# Mutating an antibody Fv against a Myxococcota DUF6036 domain-containing protein

The starting design is an antibody Fv that sits across a helical face and an adjoining loop of its target, a DUF6036 domain-containing protein from Myxococcota. All structures and binding effects here are computed predictions, not laboratory measurements.

Target sequence: MVNSDFSDLLATFNAHAVEYLVVGAHALAAHGHVRATKDMDVWVRPSAENSTRVLRALAAFGAPLQDLCADDLAGPGLIFQIGVAPVRIDVITAIDGVAFSDAWLDRVEANLGGILVPVLSRHYLIVNKKASGRLQDLADVEWLVKNAR

Starting design: VH: DVQLQESGPSLVKPSQTLSLTCSVTGDSVSNYRWSWIRKFPGNRLEYMGYVSKNGNTGYNPSLKSRISITRDTSKNQYYLDLNSVTTEDTATYYCANNSLDYWGQGTLVTVSA VL: DIVLTQSPATLSVTPGNSVSLSCRASQSIYAELHWYQQKSHESPRLLIKYADTLESGIPSRFSGSGSGTDFTLSINSVETEDFGMYFCQQGLKKLRTFGGGTKLEIK

Here is the predicted structure of the unmutated complex.
């Protein structure tokens, strides 16, 4: 079950035509691999135009923008945190091993908390998890490979 | 509510360092990005620079070799140092938050022999 | 560097009339343009954020429009408290810039 703050943010991103992908544990859950859920990870396209859309959406959502401007979101490697665990949302501009444009073309749609959202594909989840390489990530890769088709 | 208050000397001699303090209340200086702006006698505004949440700074290129912005989280203050001032640095100086929707009242600094 | 050019430099108006103030950016700043008012002996006051969004507590006679490089602040039926300086400001880059200002004065 998705926290209402998560679905409210994603609905706001949709309303502002933000290009994003749900990644991490919630993306795994969308592919059928439900395990202990942590923060919501939302990967946004790091481009000048999309960054202004992200910033405007965050403002409309009511996120605290006291250390953020559009320019910050246009480069890779940013993590912008909203809230605190276990209801933290991370807006990120890069993930290991995957280019946003490639992942975007292969995106899948999923229902998260009543909202239709784009999610990182099974293929790119595997690529990302292999690049990250932590023990849990490799366990996730094993599950994703075994449960493909 | 966030409130900001500038303090420091109103008169500085040429070639000296202009040093100003911004006292922040209602929120922590360590949580946000903070700005310094000045207004010249001709009613022109100049964004001088910022200090970010992580302590990184950025400075207006026209001031880059002369400006330093620092903070003291224990006092909940951040600071402006402007080195080697001239009469052209005479202005009203403001501190402000990242969104520039909260401003201090401003402090006039005159640079005169 | 993003340069904001405001025009006119001075605008004289009789209270009750409507006015428009122009701000032009040297390159596209999308909707990352904000408008400020500064009256004598006061700090700047945010009026409009993101080109067209009225700040809370600002009278509805103020409005903003535009995107990209050309932006307009409109004041419908100017009141005596509206006289003062008006500045546009780009929020796209961490290092912000301001326009040169438009002085709104009584005719």
């Amino acid at each position: 079950m998705v926290n209402s703050d998560f679905s409210d943010l994603l609905a706001t991103f949709n309303a502002h035509a933000v290009e994003y992908l749900v990644v991490g544990a919630h993306a795994l859950a969308a592919h059928g691999h439900v395990r202990a859920t942590k923060d919501m990870d939302v990967w946004v396209r790091p481009s000048a135009e999309n960054s202004t859309r992200v910033l405007r959406a965050l403002a409309a959502f009511g996120a605290p923008l006291q250390d953020l401007c559009a320019d910050d979101l246009a480069g890779p490697g940013l993590i912008f945190q909203i809230g605190v665990a276990p209801v933290r949302i991370d807006v990120i501009t890069a993930i290991d091993g995957v280019a946003f444009s490639d992942a975007w073309l292969d995106r899948v749609e999923a229902n998260l908390g009543g909202i239709l959202v784009p999610v990182l594909s099974r293929h790119y989840l595997i690529v990302n998890k292999k690049a990250s390489g932590r023990l849990q990530d490799l366990a996730d890769v094993e599950w994703l490979v075994k449960n493909a088709r | 509510d966030v409130q900001l208050q500038e303090s420091g000397p109103s008169l500085v001699k040429p070639s000296q360092t202009l040093s100003l303090t911004c006292s922040v209340t209602g929120d922590s200086v360590s949580n946000y990005r903070w700005s310094w702006i000045r207004k010249f006698p001709g009613n022109r505004l100049e964004y001088m620079g910022y200090v970010s949440k992580n302590g990184n700074t950025g400075y207006n290129p026209s001031l880059k070799s002369r400006i330093s912005i620092t903070r003291d989280t224990s006092k909940n203050q951040y600071y402006l140092d402007l080195n080697s001032v001239t009469t052209e640095d005479t202005a009203t100086y403001y501190c402000a938050n990242n969104s520039l929707d909260y401003w201090g009242q401003g402090t006039l600094v005159t640079v005169s022999a | 560097d993003i340069v904001l050019t405001q025009s006119p430099a001075t605008l004289s108006v009789t209270p009750g009339n409507s006015v428009s103030l122009s701000c032009r950016a040297s390159q596209s700043i999308y909707a990352e343009l904000h408008w400020y008012q500064q009256k004598s002996h006061e700090s700047p006051r945010l009026l409009i954020k993101y080109a067209d969004t009225l700040e809370s507590g600002i009278p509805s006679r103020f409005s903003g429009s535009g995107s990209g490089t050309d932006f307009t602040l409109s004041i419908n039926s100017v009141e005596t408290e509206d006289f003062g300086m008006y500045f546009c400001q780009q929020g796209l880059k961490k290092l912000r810039t301001f326009g040169g200002g438009t002085k709104l004065e009584i005719k």

Numbering runs sequentially along each chain. Binder residues are marked VH or VL, and unmarked residues belong to the target.

VH holds the loop. VH Y32 and VH N97 meet Q66, VH N98 hydrogen-bonds to the backbone of L65 and L68, and VH R33 forms salt bridges with D67 and D72. On the helical face, VL Y30 lies against A48, E49 and T52, while VL D52 pairs with R56. VL K93 and VL K94 reach the acidic patch of D71 and D72.

## VL D52E/K93S

Judged against the starting design, the VL D52E/K93S variant's predicted hold on the target is looser. In CDR-L2, VL E52 keeps the negative charge but loses the salt bridge to R56 and finds no stable partner. In CDR-L3, VL S93 only grazes C69 and D71, where lysine pairs with D71. Either lost charge pair could account for the drop, and the starting design remains the running best.

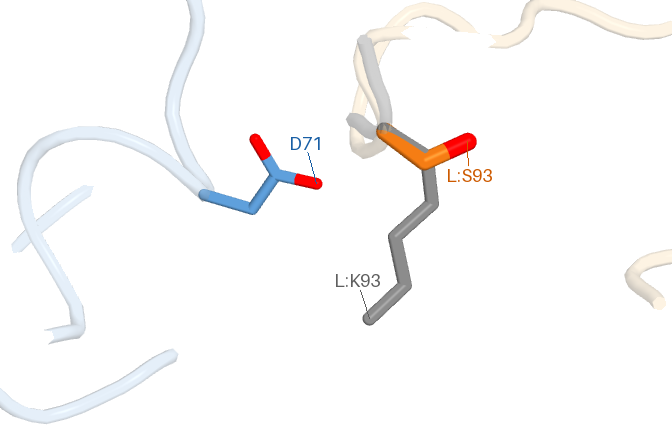
VL K93S beside target D71, with the old side chain gray, the new one orange and the target's residues blue. The close-ups each come from a single predicted structure, whose polar contacts are dashed; the text counts only contacts that most of the models share.

## VH Y32D and VL Y30F

The likely effect of VH Y32D with VL Y30F is that binding gets far weaker. The variant cannot be placed reliably, so its contacts are unknown. In the running best, VH Y32 in CDR-H1 rests on Q66, and VL Y30 in CDR-L1 rests on the helix. Phenylalanine keeps the ring, whereas aspartate brings negative charge toward an acidic loop. That makes VH Y32D the more plausible cause, though it is not tested alone.

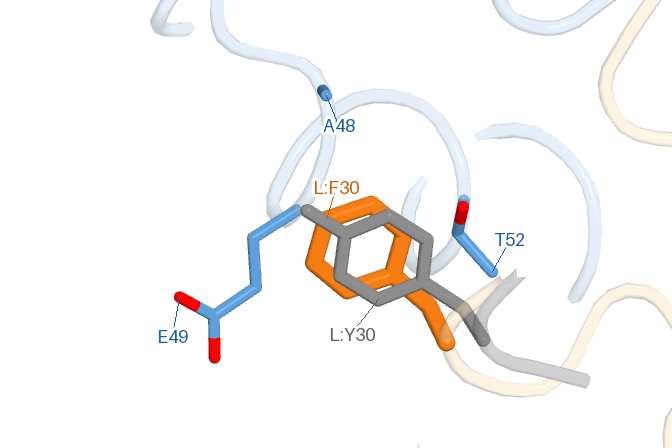
VL Y30F with target A48, E49 and T52.

## VH N98L and VL Y30Q/G91A

VH N98L with VL Y30Q/G91A is predicted to be a much worse binder. No dependable pose emerges, leaving only the old contacts as clues. Leucine cannot reproduce the side-chain hydrogen bonds from VH N98 in CDR-H3 to the L65 and L68 backbone. Glutamine removes the ring at VL 30, and alanine adds bulk where VL G91 skims C69 and A70. Any of these could contribute.

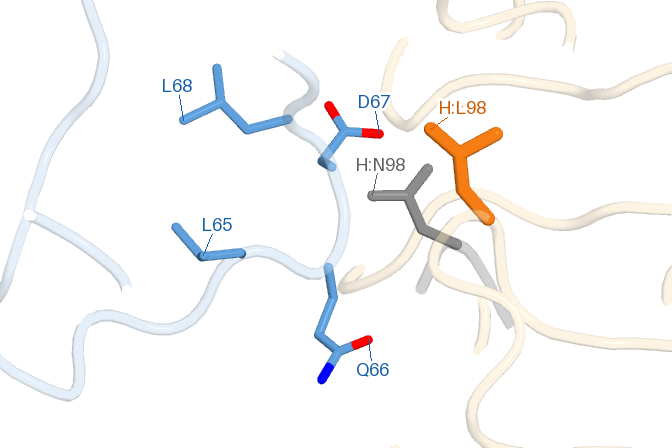
VH N98L, laid onto the earlier design's pose, with target L65, Q66, D67 and L68.

## VL Y30F/T53L

With VL Y30F/T53L included, the binder is expected to outbind the running best. VL F30 keeps the contacts with A48, E49 and T52, so the hydroxyl appears dispensable. In CDR-L2, VL T53 hardly reaches R56, but leucine lies against both R56 and A60. VL Y50 also picks up L65.

The added nonpolar contact may outweigh losses at VH R33, which gives up its D67 salt bridge and hydrogen bonds to the Q66 and D67 backbone. Both mutations are carried forward.

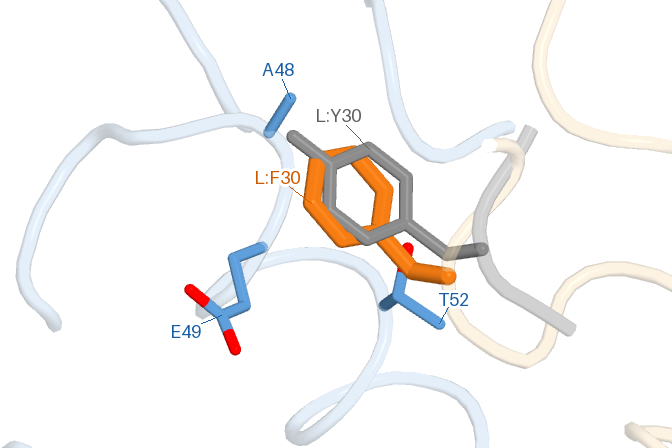
VL Y30F against target A48, E49 and T52.

## VL F30Y/E32L/L53E

Predicted affinity for VL F30Y/E32L/L53E is compromised. The restored VL Y30 touches A48 and E49 but misses T52, while VL L32 contacts T52 just as glutamate does. VL E53 gains a salt bridge to R56 and loses A60, and VL Y50 comes away from A59 and L65.

VH R33 also recovers its D67 salt bridge, so extra charge pairs do not guarantee a better result. Reduced packing may be the larger effect. The variant is dropped.

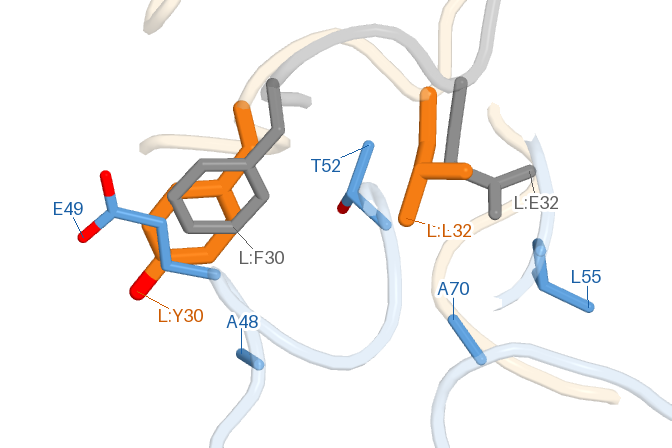
VL F30Y/E32L with target A48, E49, T52, L55 and A70.

## VL A31D/E32L/L53T

Judged against the running best, the VL A31D/E32L/L53T variant's modelled hold is firmer. In CDR-L1, VL A31 only brushes T52 and R56, whereas aspartate lies against R56 and forms a salt bridge. VL L32 keeps T52 and adds L55, a natural partner for a nonpolar side chain. Returning to VL T53 gives up most of that position's contact.

Elsewhere, VL D52 loses its bridge to R56, VL Y50 leaves L55 and L65, and VH R33 regains its bonds to Q66 and D67. R56 effectively changes partners. Since VL E32L also appears in the previous variant, its value may depend on its neighbours. This combination becomes the running best.

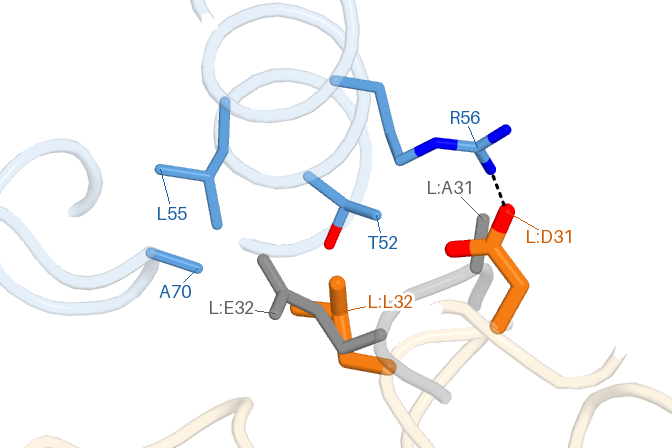
VL A31D/E32L with target T52, L55, R56 and A70.

## VL F30D/Y50G

The expected effect of VL F30D/Y50G is that binding gets much weaker. VL D30 touches and hydrogen-bonds to T52 but loses the ring's contacts with A48 and E49, and the acidic E49 may repel it. VL Y50 leans on R56, while glycine there makes no lasting contact. The new hydrogen bond seems poor compensation for so much lost aromatic surface.

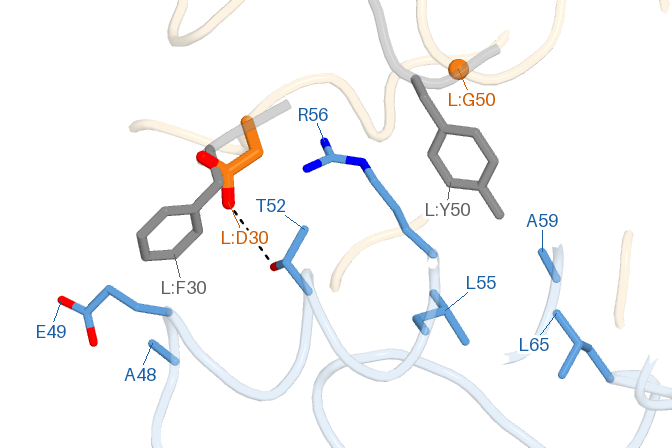
VL F30D/Y50G with target A48, E49, T52, L55, R56, A59 and L65.

## VH S52Y and VL D31Y/K94N

VH S52Y with VL D31Y/K94N is computed to be a far worse binder. Its placement is too uncertain to read contacts from. The VL mutations remove the charges behind the salt bridges from VL D31 to R56 and from VL K94 to D71 and D72, a plausible source of the loss. In CDR-H2, tyrosine might also crowd the spot where the small VH S52 just reaches D67.

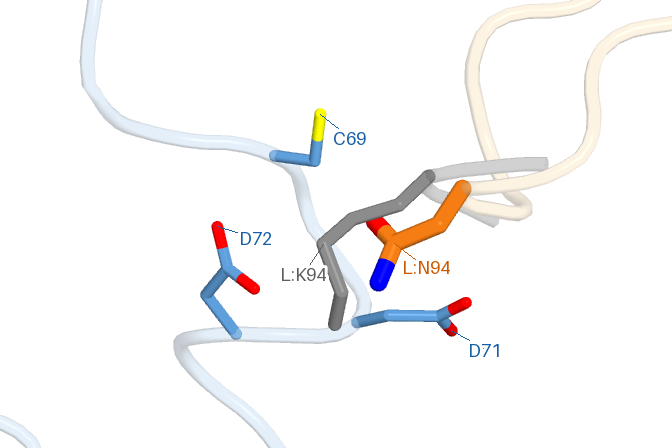
VL K94N with target C69, D71 and D72.

## VH Y32A/K53G

With VH Y32A/K53G included, the binder is predicted to underperform the running best. VH A32 still touches Q66. VH G53 keeps the backbone hydrogen bond to D67, which needs no side chain, but loses lysine's packing there.

Hydrogen bonds also disappear from the VH R33 backbone to D67, and from VH N97 and the VH S99 backbone to Q66. The smaller residues probably support the target loop less well.

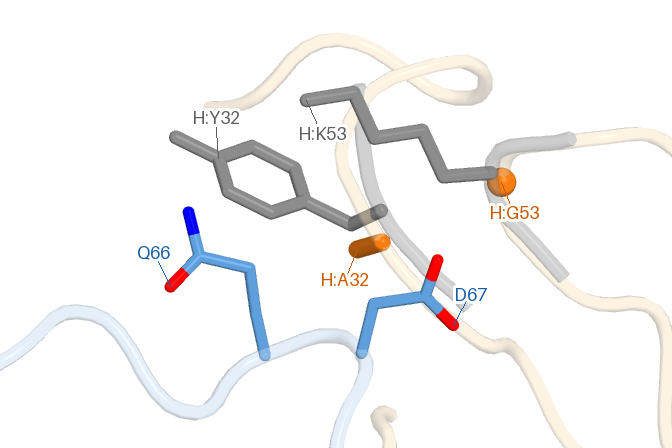
VH Y32A/K53G with target Q66 and D67.

## VL D31W/R96V

Computed affinity for VL D31W/R96V is severely compromised. The variant has no trustworthy pose. Tryptophan cannot replace the salt bridge from VL D31 to R56, and it may be too bulky, echoing the earlier tyrosine there. VL R96 in CDR-L3 only grazes C69, so its contacts say little about what valine costs.

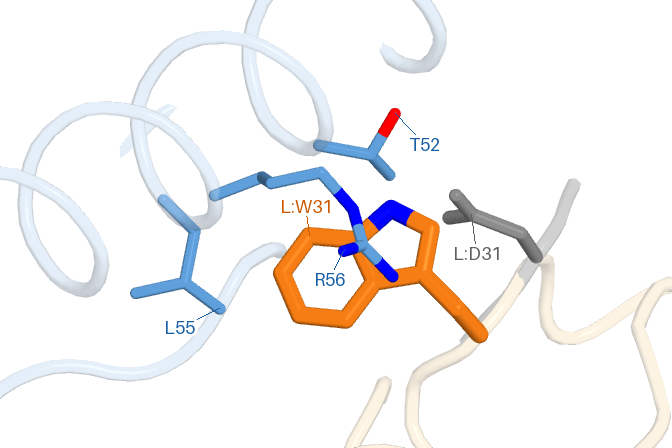
VL D31W with target T52, L55 and R56.

## VH R33K and VL F30Q

Judged against the running best, the variant with VH R33K and VL F30Q has a far looser predicted hold. How it would sit is unresolved. VH R33 hydrogen-bonds to the loop backbone and pairs with both D67 and D72. Lysine keeps the charge but lacks the broad guanidinium group that suits such a network. Glutamine again removes the VL 30 ring from the helix, so the blame cannot be assigned to either mutation alone.

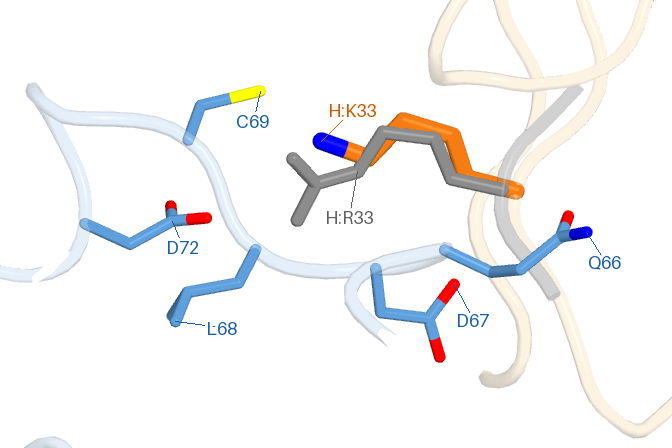
VH R33K with target Q66, D67, L68, C69 and D72.

## VL L32G/L92K

The predicted effect of VL L32G/L92K is that binding gets far weaker. No reliable complex forms in the model. Glycine removes the side chain that VL L32 sets against T52 and L55, and it may loosen CDR-L1. VL L92 bonds to D71 backbone to backbone, which lysine could in principle do too, so that contact does not explain the result.

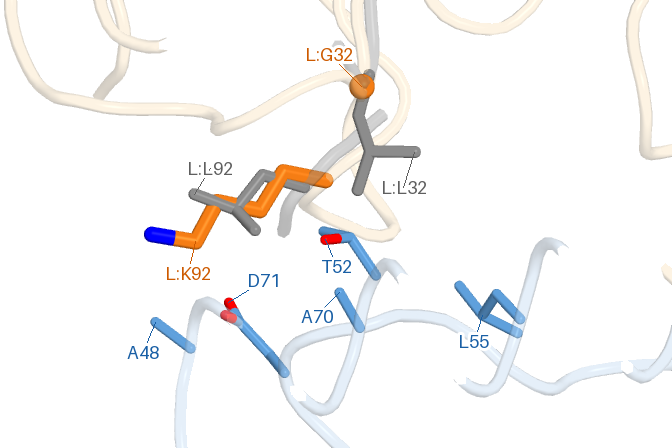
VL L32G/L92K with target A48, T52, L55, A70 and D71.

## VH Y32H/N98S and VL Y50L

VH Y32H/N98S with VL Y50L is expected to be a much worse binder. Its position on the target is uncertain. Serine is polar but may be too short to reach the L65 and L68 backbone as VH N98 does. The other mutations replace the tyrosines resting on Q66 and R56, so both the loop and the helical face could be affected.

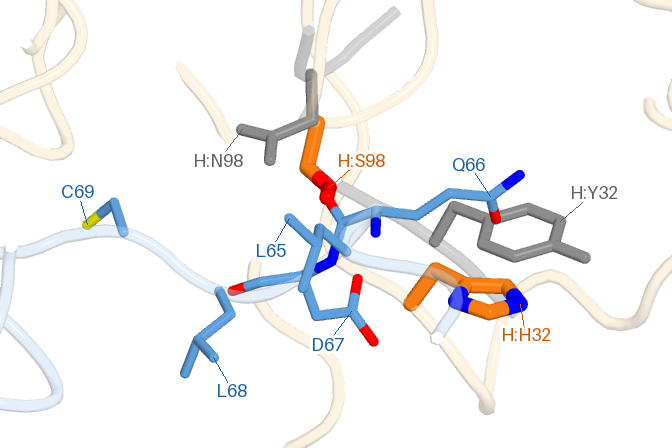
VH Y32H/N98S with target L65, Q66, D67, L68 and C69.

## VH Y32I/S99L

Predicted affinity for VH Y32I/S99L is improved. VH I32 keeps the packing against Q66, so a ring is not essential there. In CDR-H3, VH L99 gives up serine's side-chain hydrogen bond to Q66, retains the backbone one, and now lies against L65 and Q66.

Hydrogen bonds from VH N97 to Q66 and from the VH R33 backbone to D67 are lost. Covering the nonpolar L65 plausibly more than repays them, although neither mutation is tested alone. Both are kept.

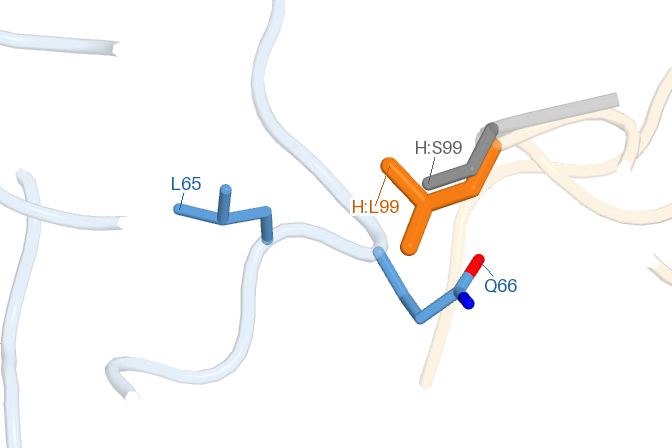
VH S99L with target L65 and Q66.

## The overall best: VH Y32I/S99L and VL Y30F/A31D/E32L

This last variant is the overall best, with a confidently modelled interface and far better predicted binding than the start. VL 53 ends as the original threonine.

Final design: VH: DVQLQESGPSLVKPSQTLSLTCSVTGDSVSNIRWSWIRKFPGNRLEYMGYVSKNGNTGYNPSLKSRISITRDTSKNQYYLDLNSVTTEDTATYYCANNLLDYWGQGTLVTVSA VL: DIVLTQSPATLSVTPGNSVSLSCRASQSIFDLLHWYQQKSHESPRLLIKYADTLESGIPSRFSGSGSGTDFTLSINSVETEDFGMYFCQQGLKKLRTFGGGTKLEIK

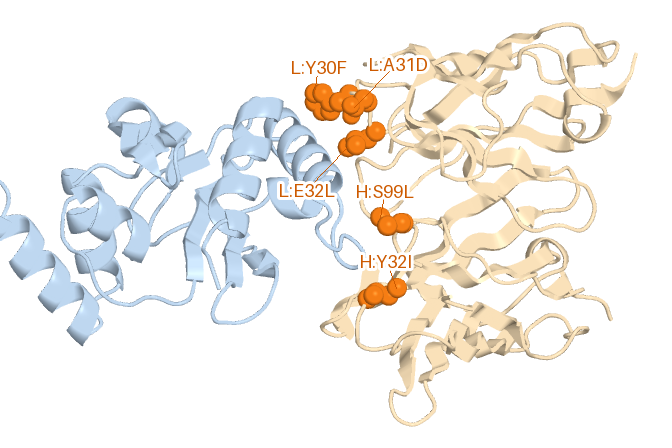
The whole final complex, with the target pale blue, the binder pale orange and the side chains that differ from the start as orange spheres.

## What this target wants

Every variant combines mutations, so preferences at single positions are inferences. Along the loop and acidic patch, the predictions favor arginine at VH 33 for D67 and D72, lysine at VL 94 for D71 and D72, and asparagine at VH 98 for the loop backbone. Aliphatic side chains at VH 32 and VH 99 suit the surface around Q66, while VH 53 and VL 92 contribute backbone hydrogen bonds.

On the helical face, they favor an aromatic ring at VL 30, leucine at VL 32 against T52 and L55, and aspartate at VL 31 with tyrosine at VL 50 around R56.

They disfavor replacing the VL 30 ring with aspartate or glutamine, putting large aromatics at VL 31 or an acid at VH 32, trimming contact residues to glycine, and substituting VH R33, VH N98 or VL K94. A new salt bridge or hydrogen bond is best weighed against the packing it displaces.